Substitutions in a nanobody against a LytTR-type domain protein

The target is an HTH LytTR-type domain-containing protein from Bacteroidia.

Target sequence: MSTYNIYVPTEKGKMKIDCSQILYIESSLQFTRITFVNNENLELLLTMSETEHLLFNQGFFRFNNKYLVNLKYVEVVFPSDASKVVLENGKEIFVNHNKKEELFESLRQVYDLQELA

Starting nanobody, numbered sequentially along the chain: QVQLVESGGGLVQAGGSLRLSCAASGRTVSTLNMGWFRQAPGKERDIVAAINGRSGNTYYADSVKGRFTISRDNAKNTVYLQMNSLKPEDTAVYYCNASGGGLFPSLTPNSWGQGTQVTVSS

All structures and effects described here are computed, and none has been tested by experiment.

The first mutant carries L103P and P105V in CDR3, and its predicted binding is weaker than that of the starting design, which remains the incumbent. The binder's L103 forms backbone hydrogen bonds with target E75 and V77, while its P105 rests on target P79. The mutant cannot be placed reliably, but proline lacks an amide hydrogen and may disrupt that backbone pairing.

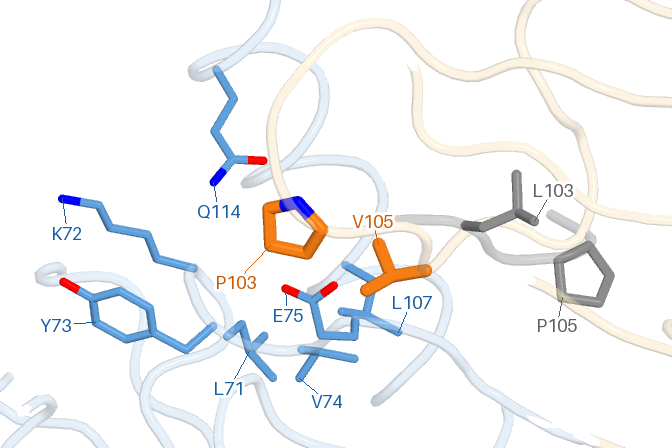
L103P and P105V are overlaid on the incumbent's pose near target V74 and E75, with old side chains gray, new ones orange and target residues blue. Dashes in these pictures mark polar contacts in a single prediction; the description keeps to bonds found in a majority of the models.

Combining S99H with F104H is expected to reduce affinity. Binder S99 only grazes target Y111, whereas binder F104 lies against target V77 and L107. A smaller, more polar ring may suit that hydrophobic patch less well, although neither histidine can be located with confidence.

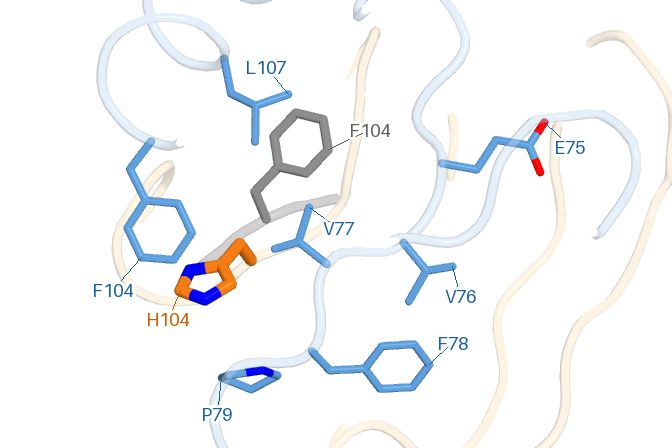
F104H is shown with target V77, P79, F104 and L107.

With S99A and G101A, predicted binding is essentially unchanged, and the incumbent stays. Binder A101 settles against target Y111, which the glycine only brushed, while A99 makes no lasting contact. The binder's L103 also loses its backbone bonds to target E75 and V77, so gain and loss may cancel.

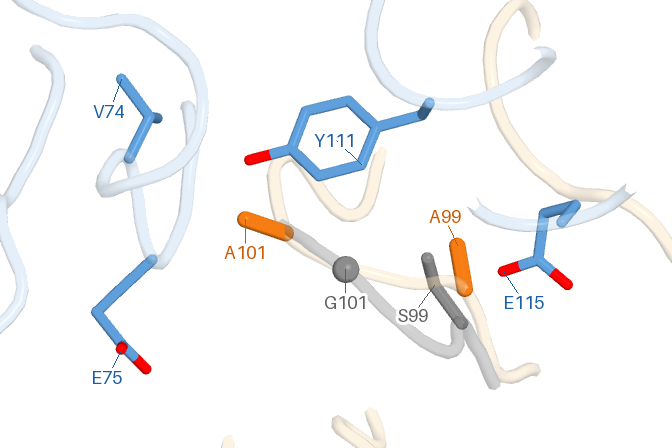
S99A and G101A appear near target Y111 and E115, with the incumbent overlaid on the mutant's pose.

Y59V together with L107I weakens predicted binding. In CDR2, Y59 covers target strand residues E75, V76, F78 and V86; in CDR3, L107 meets target helix residues L107, R108 and Y111. Valine has less reach than tyrosine, and isoleucine branches closer to the backbone than leucine. Either could loosen the fit, but no dependable structure emerges to distinguish them.

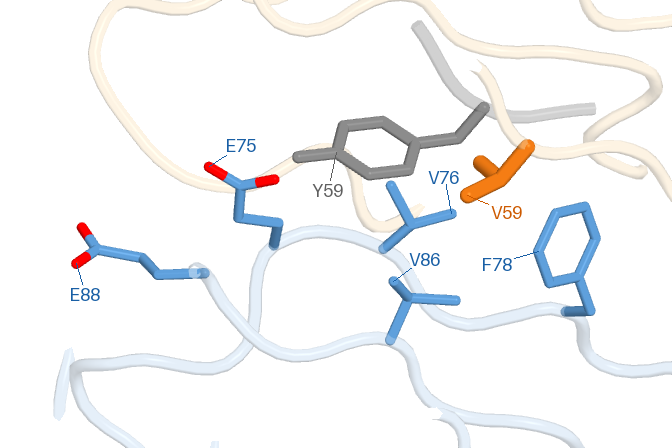
Y59V is shown beside target E75, V76, F78 and V86.

The pair Y59F and L107D is expected to reduce affinity sharply. Phenylalanine keeps the ring at binder position 59, whereas aspartate puts a charge where leucine lay against target L107 and Y111. The cost of burying that charge is a plausible cause, though the new contacts are uncertain and the substitutions are not tested separately.

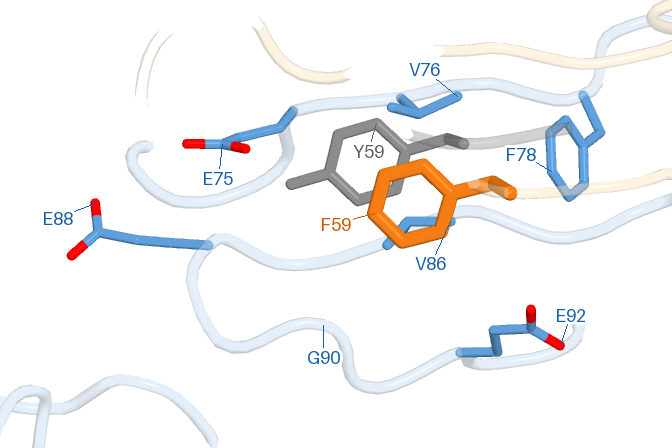
Y59F is shown among target E75, V76, F78 and V86.

Predicted binding is also weaker for P105A with L107F. Alanine replaces the ring that touched target P79, and phenylalanine brings extra bulk to the position facing the target helix. Crowding is possible, but the modelled complex is too uncertain to show it.

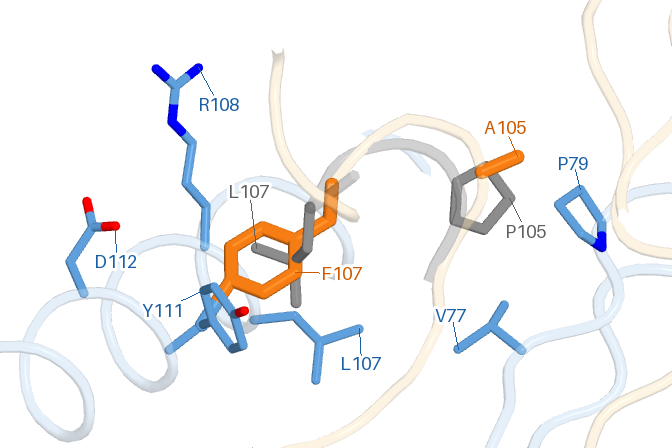
P105A and L107F appear with target P79, L107, R108 and Y111.

A mutant bearing Y59K and P105F has lower predicted affinity. Lysine gives up the broad aromatic face that met target V76, F78 and V86, and phenylalanine needs more room than proline beside target P79. Without a trustworthy placement, either remains a possible cause.

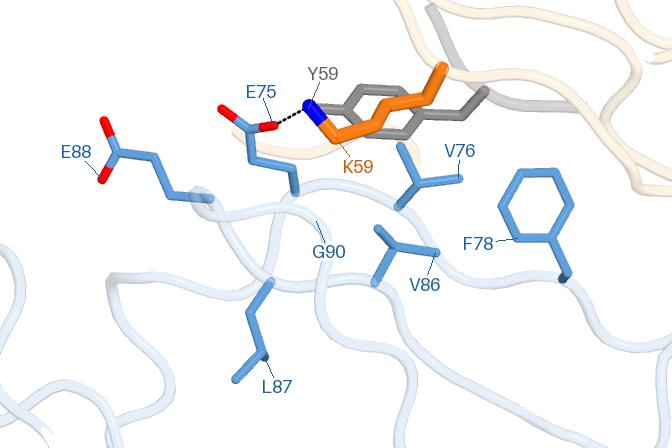
Y59K is drawn with target E75, F78, V86 and E88.

Introducing N52R and G100F is expected to reduce affinity. Binder N52 hydrogen-bonds to target E75, and binder G100 lies just within reach of target E115. Arginine complements glutamate in charge, but may be too long here, while replacing glycine may restrict CDR3. How this mutant sits is unresolved.

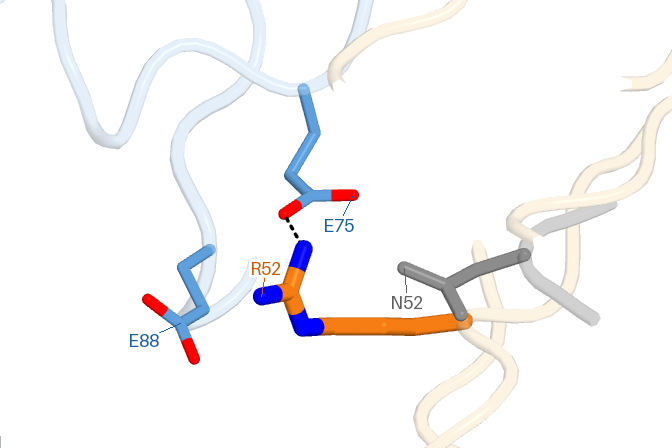
N52R is shown near target E75 and E88.

For G101S with P105E, predicted binding is weaker. The original glycine skims target Y111 and Q114, and the proline contacts target P79. A carboxylate may be unwelcome beside that nonpolar ring, although there are no reliable new contacts to explain the result.

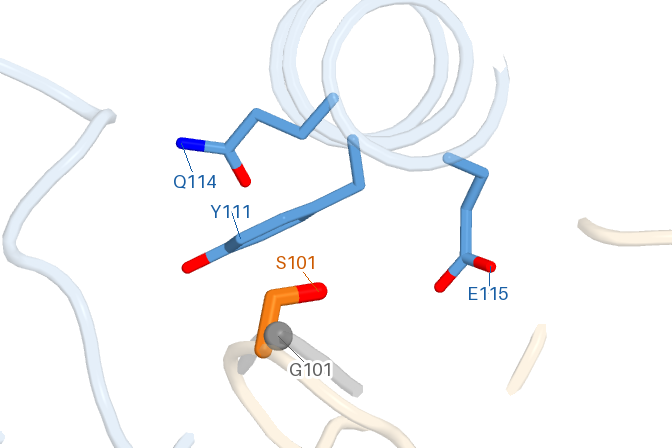
G101S appears beside target Y111, Q114 and E115.

G102Y and F104R together make predicted binding much weaker. Binder G102 lightly touches target V74, E75, Y111 and Q114, where a tyrosine might not fit. Arginine, meanwhile, brings charge to the position facing hydrophobic target V77 and L107. Both explanations are inferences, since no convincing complex is obtained.

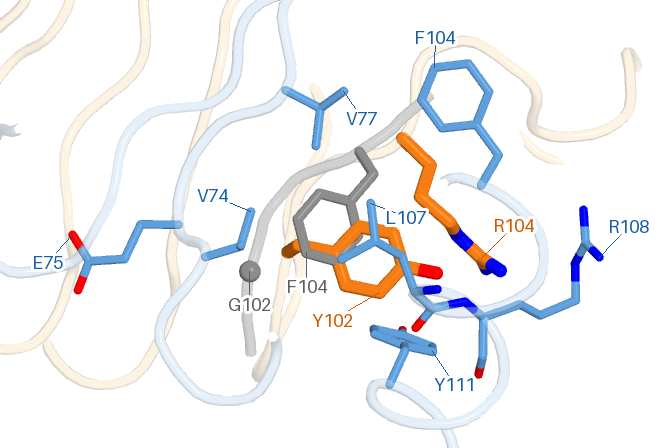
G102Y and F104R are shown with target V74, V77, L107 and Y111.

A large loss of affinity is expected from N57P with Y59K. Binder N57 makes only glancing contact with target E88, but proline could distort CDR2 just as lysine removes the aromatic packing nearby. The mutant's position is poorly defined, and the starting design is still the incumbent.

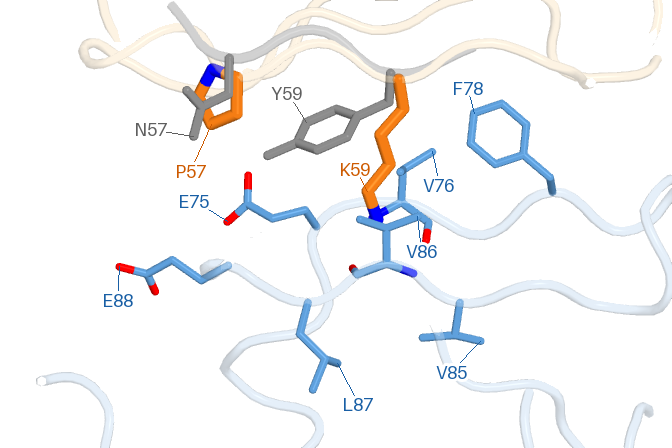
N57P and Y59K are overlaid on the incumbent's pose near target E75, F78, V86 and E88.

The pair G102S and S106R is expected to enhance affinity, and this mutant becomes the incumbent. Both positions previously made only marginal contact. Now binder S102 nestles against target V74 and hydrogen-bonds to its backbone, while binder R106 lies along target F104 and forms a salt bridge with target E101. Serine offers a hydroxyl with little bulk, and arginine a charged tip on a long nonpolar stem; either or both may account for the gain.

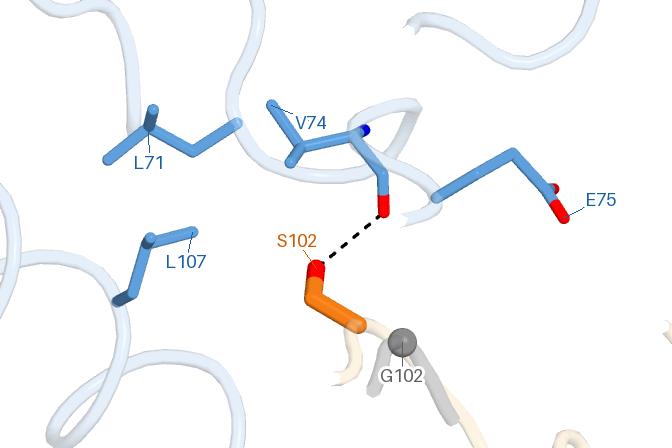
G102S is shown with target L71, V74, E75 and L107.

Adding T31Y and F104D to this incumbent gives far weaker predicted binding. T31 in CDR1 has no persistent contact, but binder F104 lies against target V77, L107 and R108. Although the new arrangement is uncertain, exchanging that ring for a short, charged side chain is the likelier cause, consistent with the earlier histidine and arginine mutants.

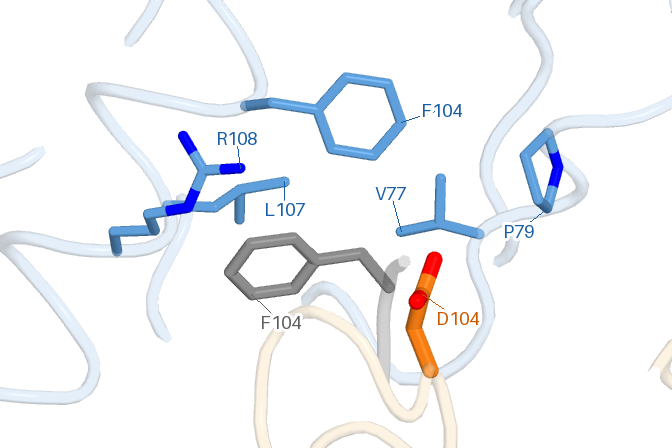
F104D is drawn among target V77, P79, F104, L107 and R108.

L32V with S99D is expected to reduce affinity, so neither is kept. Binder position 32 has no stable contact before or after, while D99 scarcely reaches target Y111, against which the incumbent's S99 rests. Binder S102 also loses its packing with target V74, and binder L103 its backbone bond to target V77, suggesting a shift in CDR3.

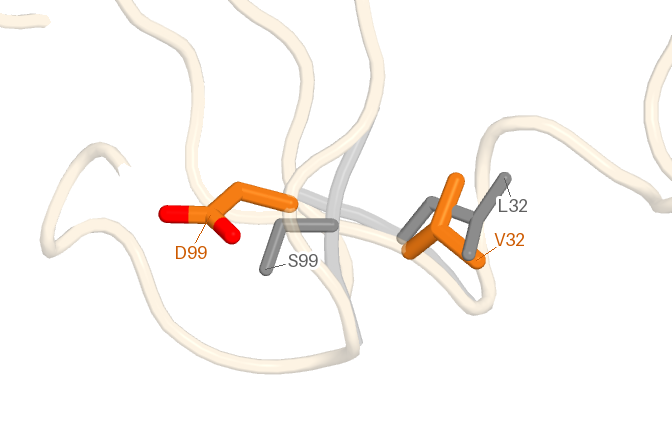
L32V and S99D are shown with the incumbent overlaid on the mutant's pose and no target residue near enough to draw.

With Y59R and P105S, predicted binding is stronger, and both pass into the incumbent. Binder R59 preserves the contacts with target V76, F78 and V86 and adds a salt bridge to target E75. Its flat guanidinium group may replace a ring better than lysine can, though the lysine mutants carried different partner substitutions. Binder S105 lets go of target P79, and binder F104 takes up that contact while leaving target L107. Binder N52 and L103 gain packing against target E75 and V76, respectively. The proline is thus dispensable here, but neither substitution can be credited alone.

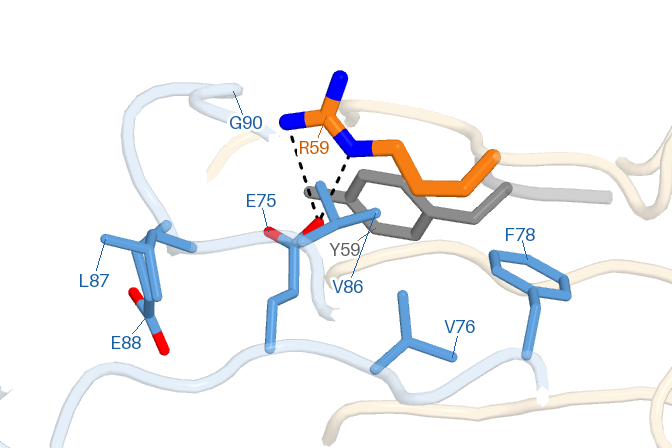
Y59R appears with target E75, V76, F78 and V86.

Combining F104Y with P109Q is expected to enhance affinity, and both are retained. Binder Y104 keeps the ring's contacts with target V77, P79 and F104 and regains target L107. Binder Q109 stays against target Y111 and adds a hydrogen bond to it involving the backbone, while binder L107 now reaches target F104. Unlike the other replacements at binder position 104, tyrosine preserves the six-membered aromatic ring, which may explain its fit, though its contribution cannot be separated from the glutamine's.

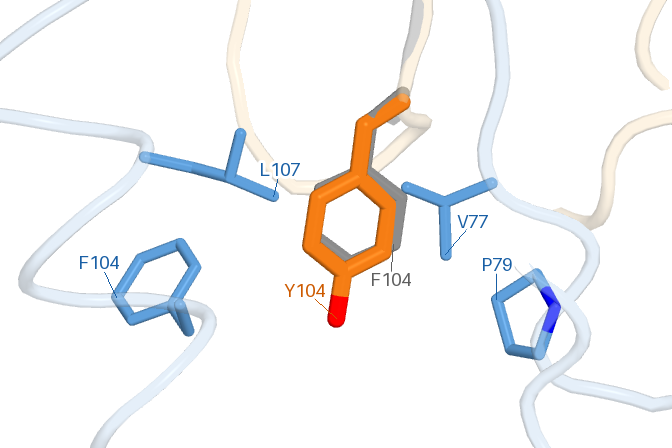
F104Y is shown with target V77, P79, F104 and L107.

This incumbent is the best design overall. It carries Y59R, G102S, F104Y, P105S, S106R and P109Q, and its predicted binding is much stronger than that of the starting nanobody, with a confidently modelled interface.

Final sequence: QVQLVESGGGLVQAGGSLRLSCAASGRTVSTLNMGWFRQAPGKERDIVAAINGRSGNTRYADSVKGRFTISRDNAKNTVYLQMNSLKPEDTAVYYCNASGGSLYSRLTQNSWGQGTQVTVSS

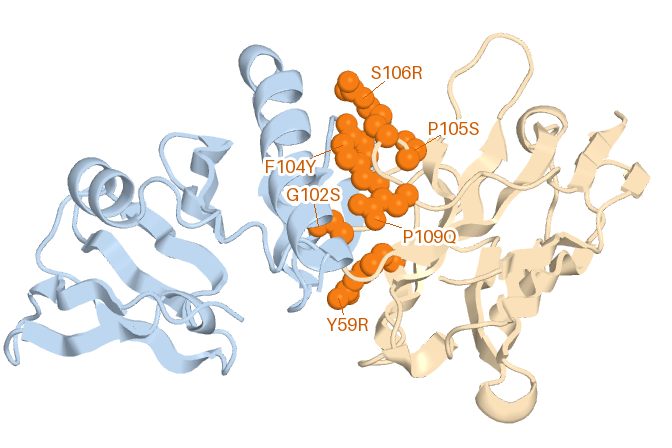
The whole final complex has the target in pale blue, the binder in pale orange and the side chains that differ from the start as orange spheres.

The predictions favor a binder whose CDR3 pairs with the backbone of target E75 and V77 through position 103 and covers the neighboring hydrophobic surface. That calls for phenylalanine or tyrosine at binder position 104 and leucine at 107, facing target F104, L107 and Y111. Around this core, the favored binder has a small hydrogen-bonding residue at 102, arginine at 106 reaching target E101, and glutamine at 109 against target Y111.

In CDR2, the predictions favor a side chain at 59 long enough to span target V76, F78 and V86, with arginine also joining binder N52 in engaging target E75. The unaltered framework supports this face, with I47 and A61 against target F78, D46 bonded to target S80, and D62 paired with target K84.

Because every substitution comes paired with another, the cautions are inferences. The predictions argue against histidine or a charged residue at binder position 104, aspartate at 107, proline at 57 or 103, valine or lysine at 59, and bulky rings in place of the glycines at 100 and 102.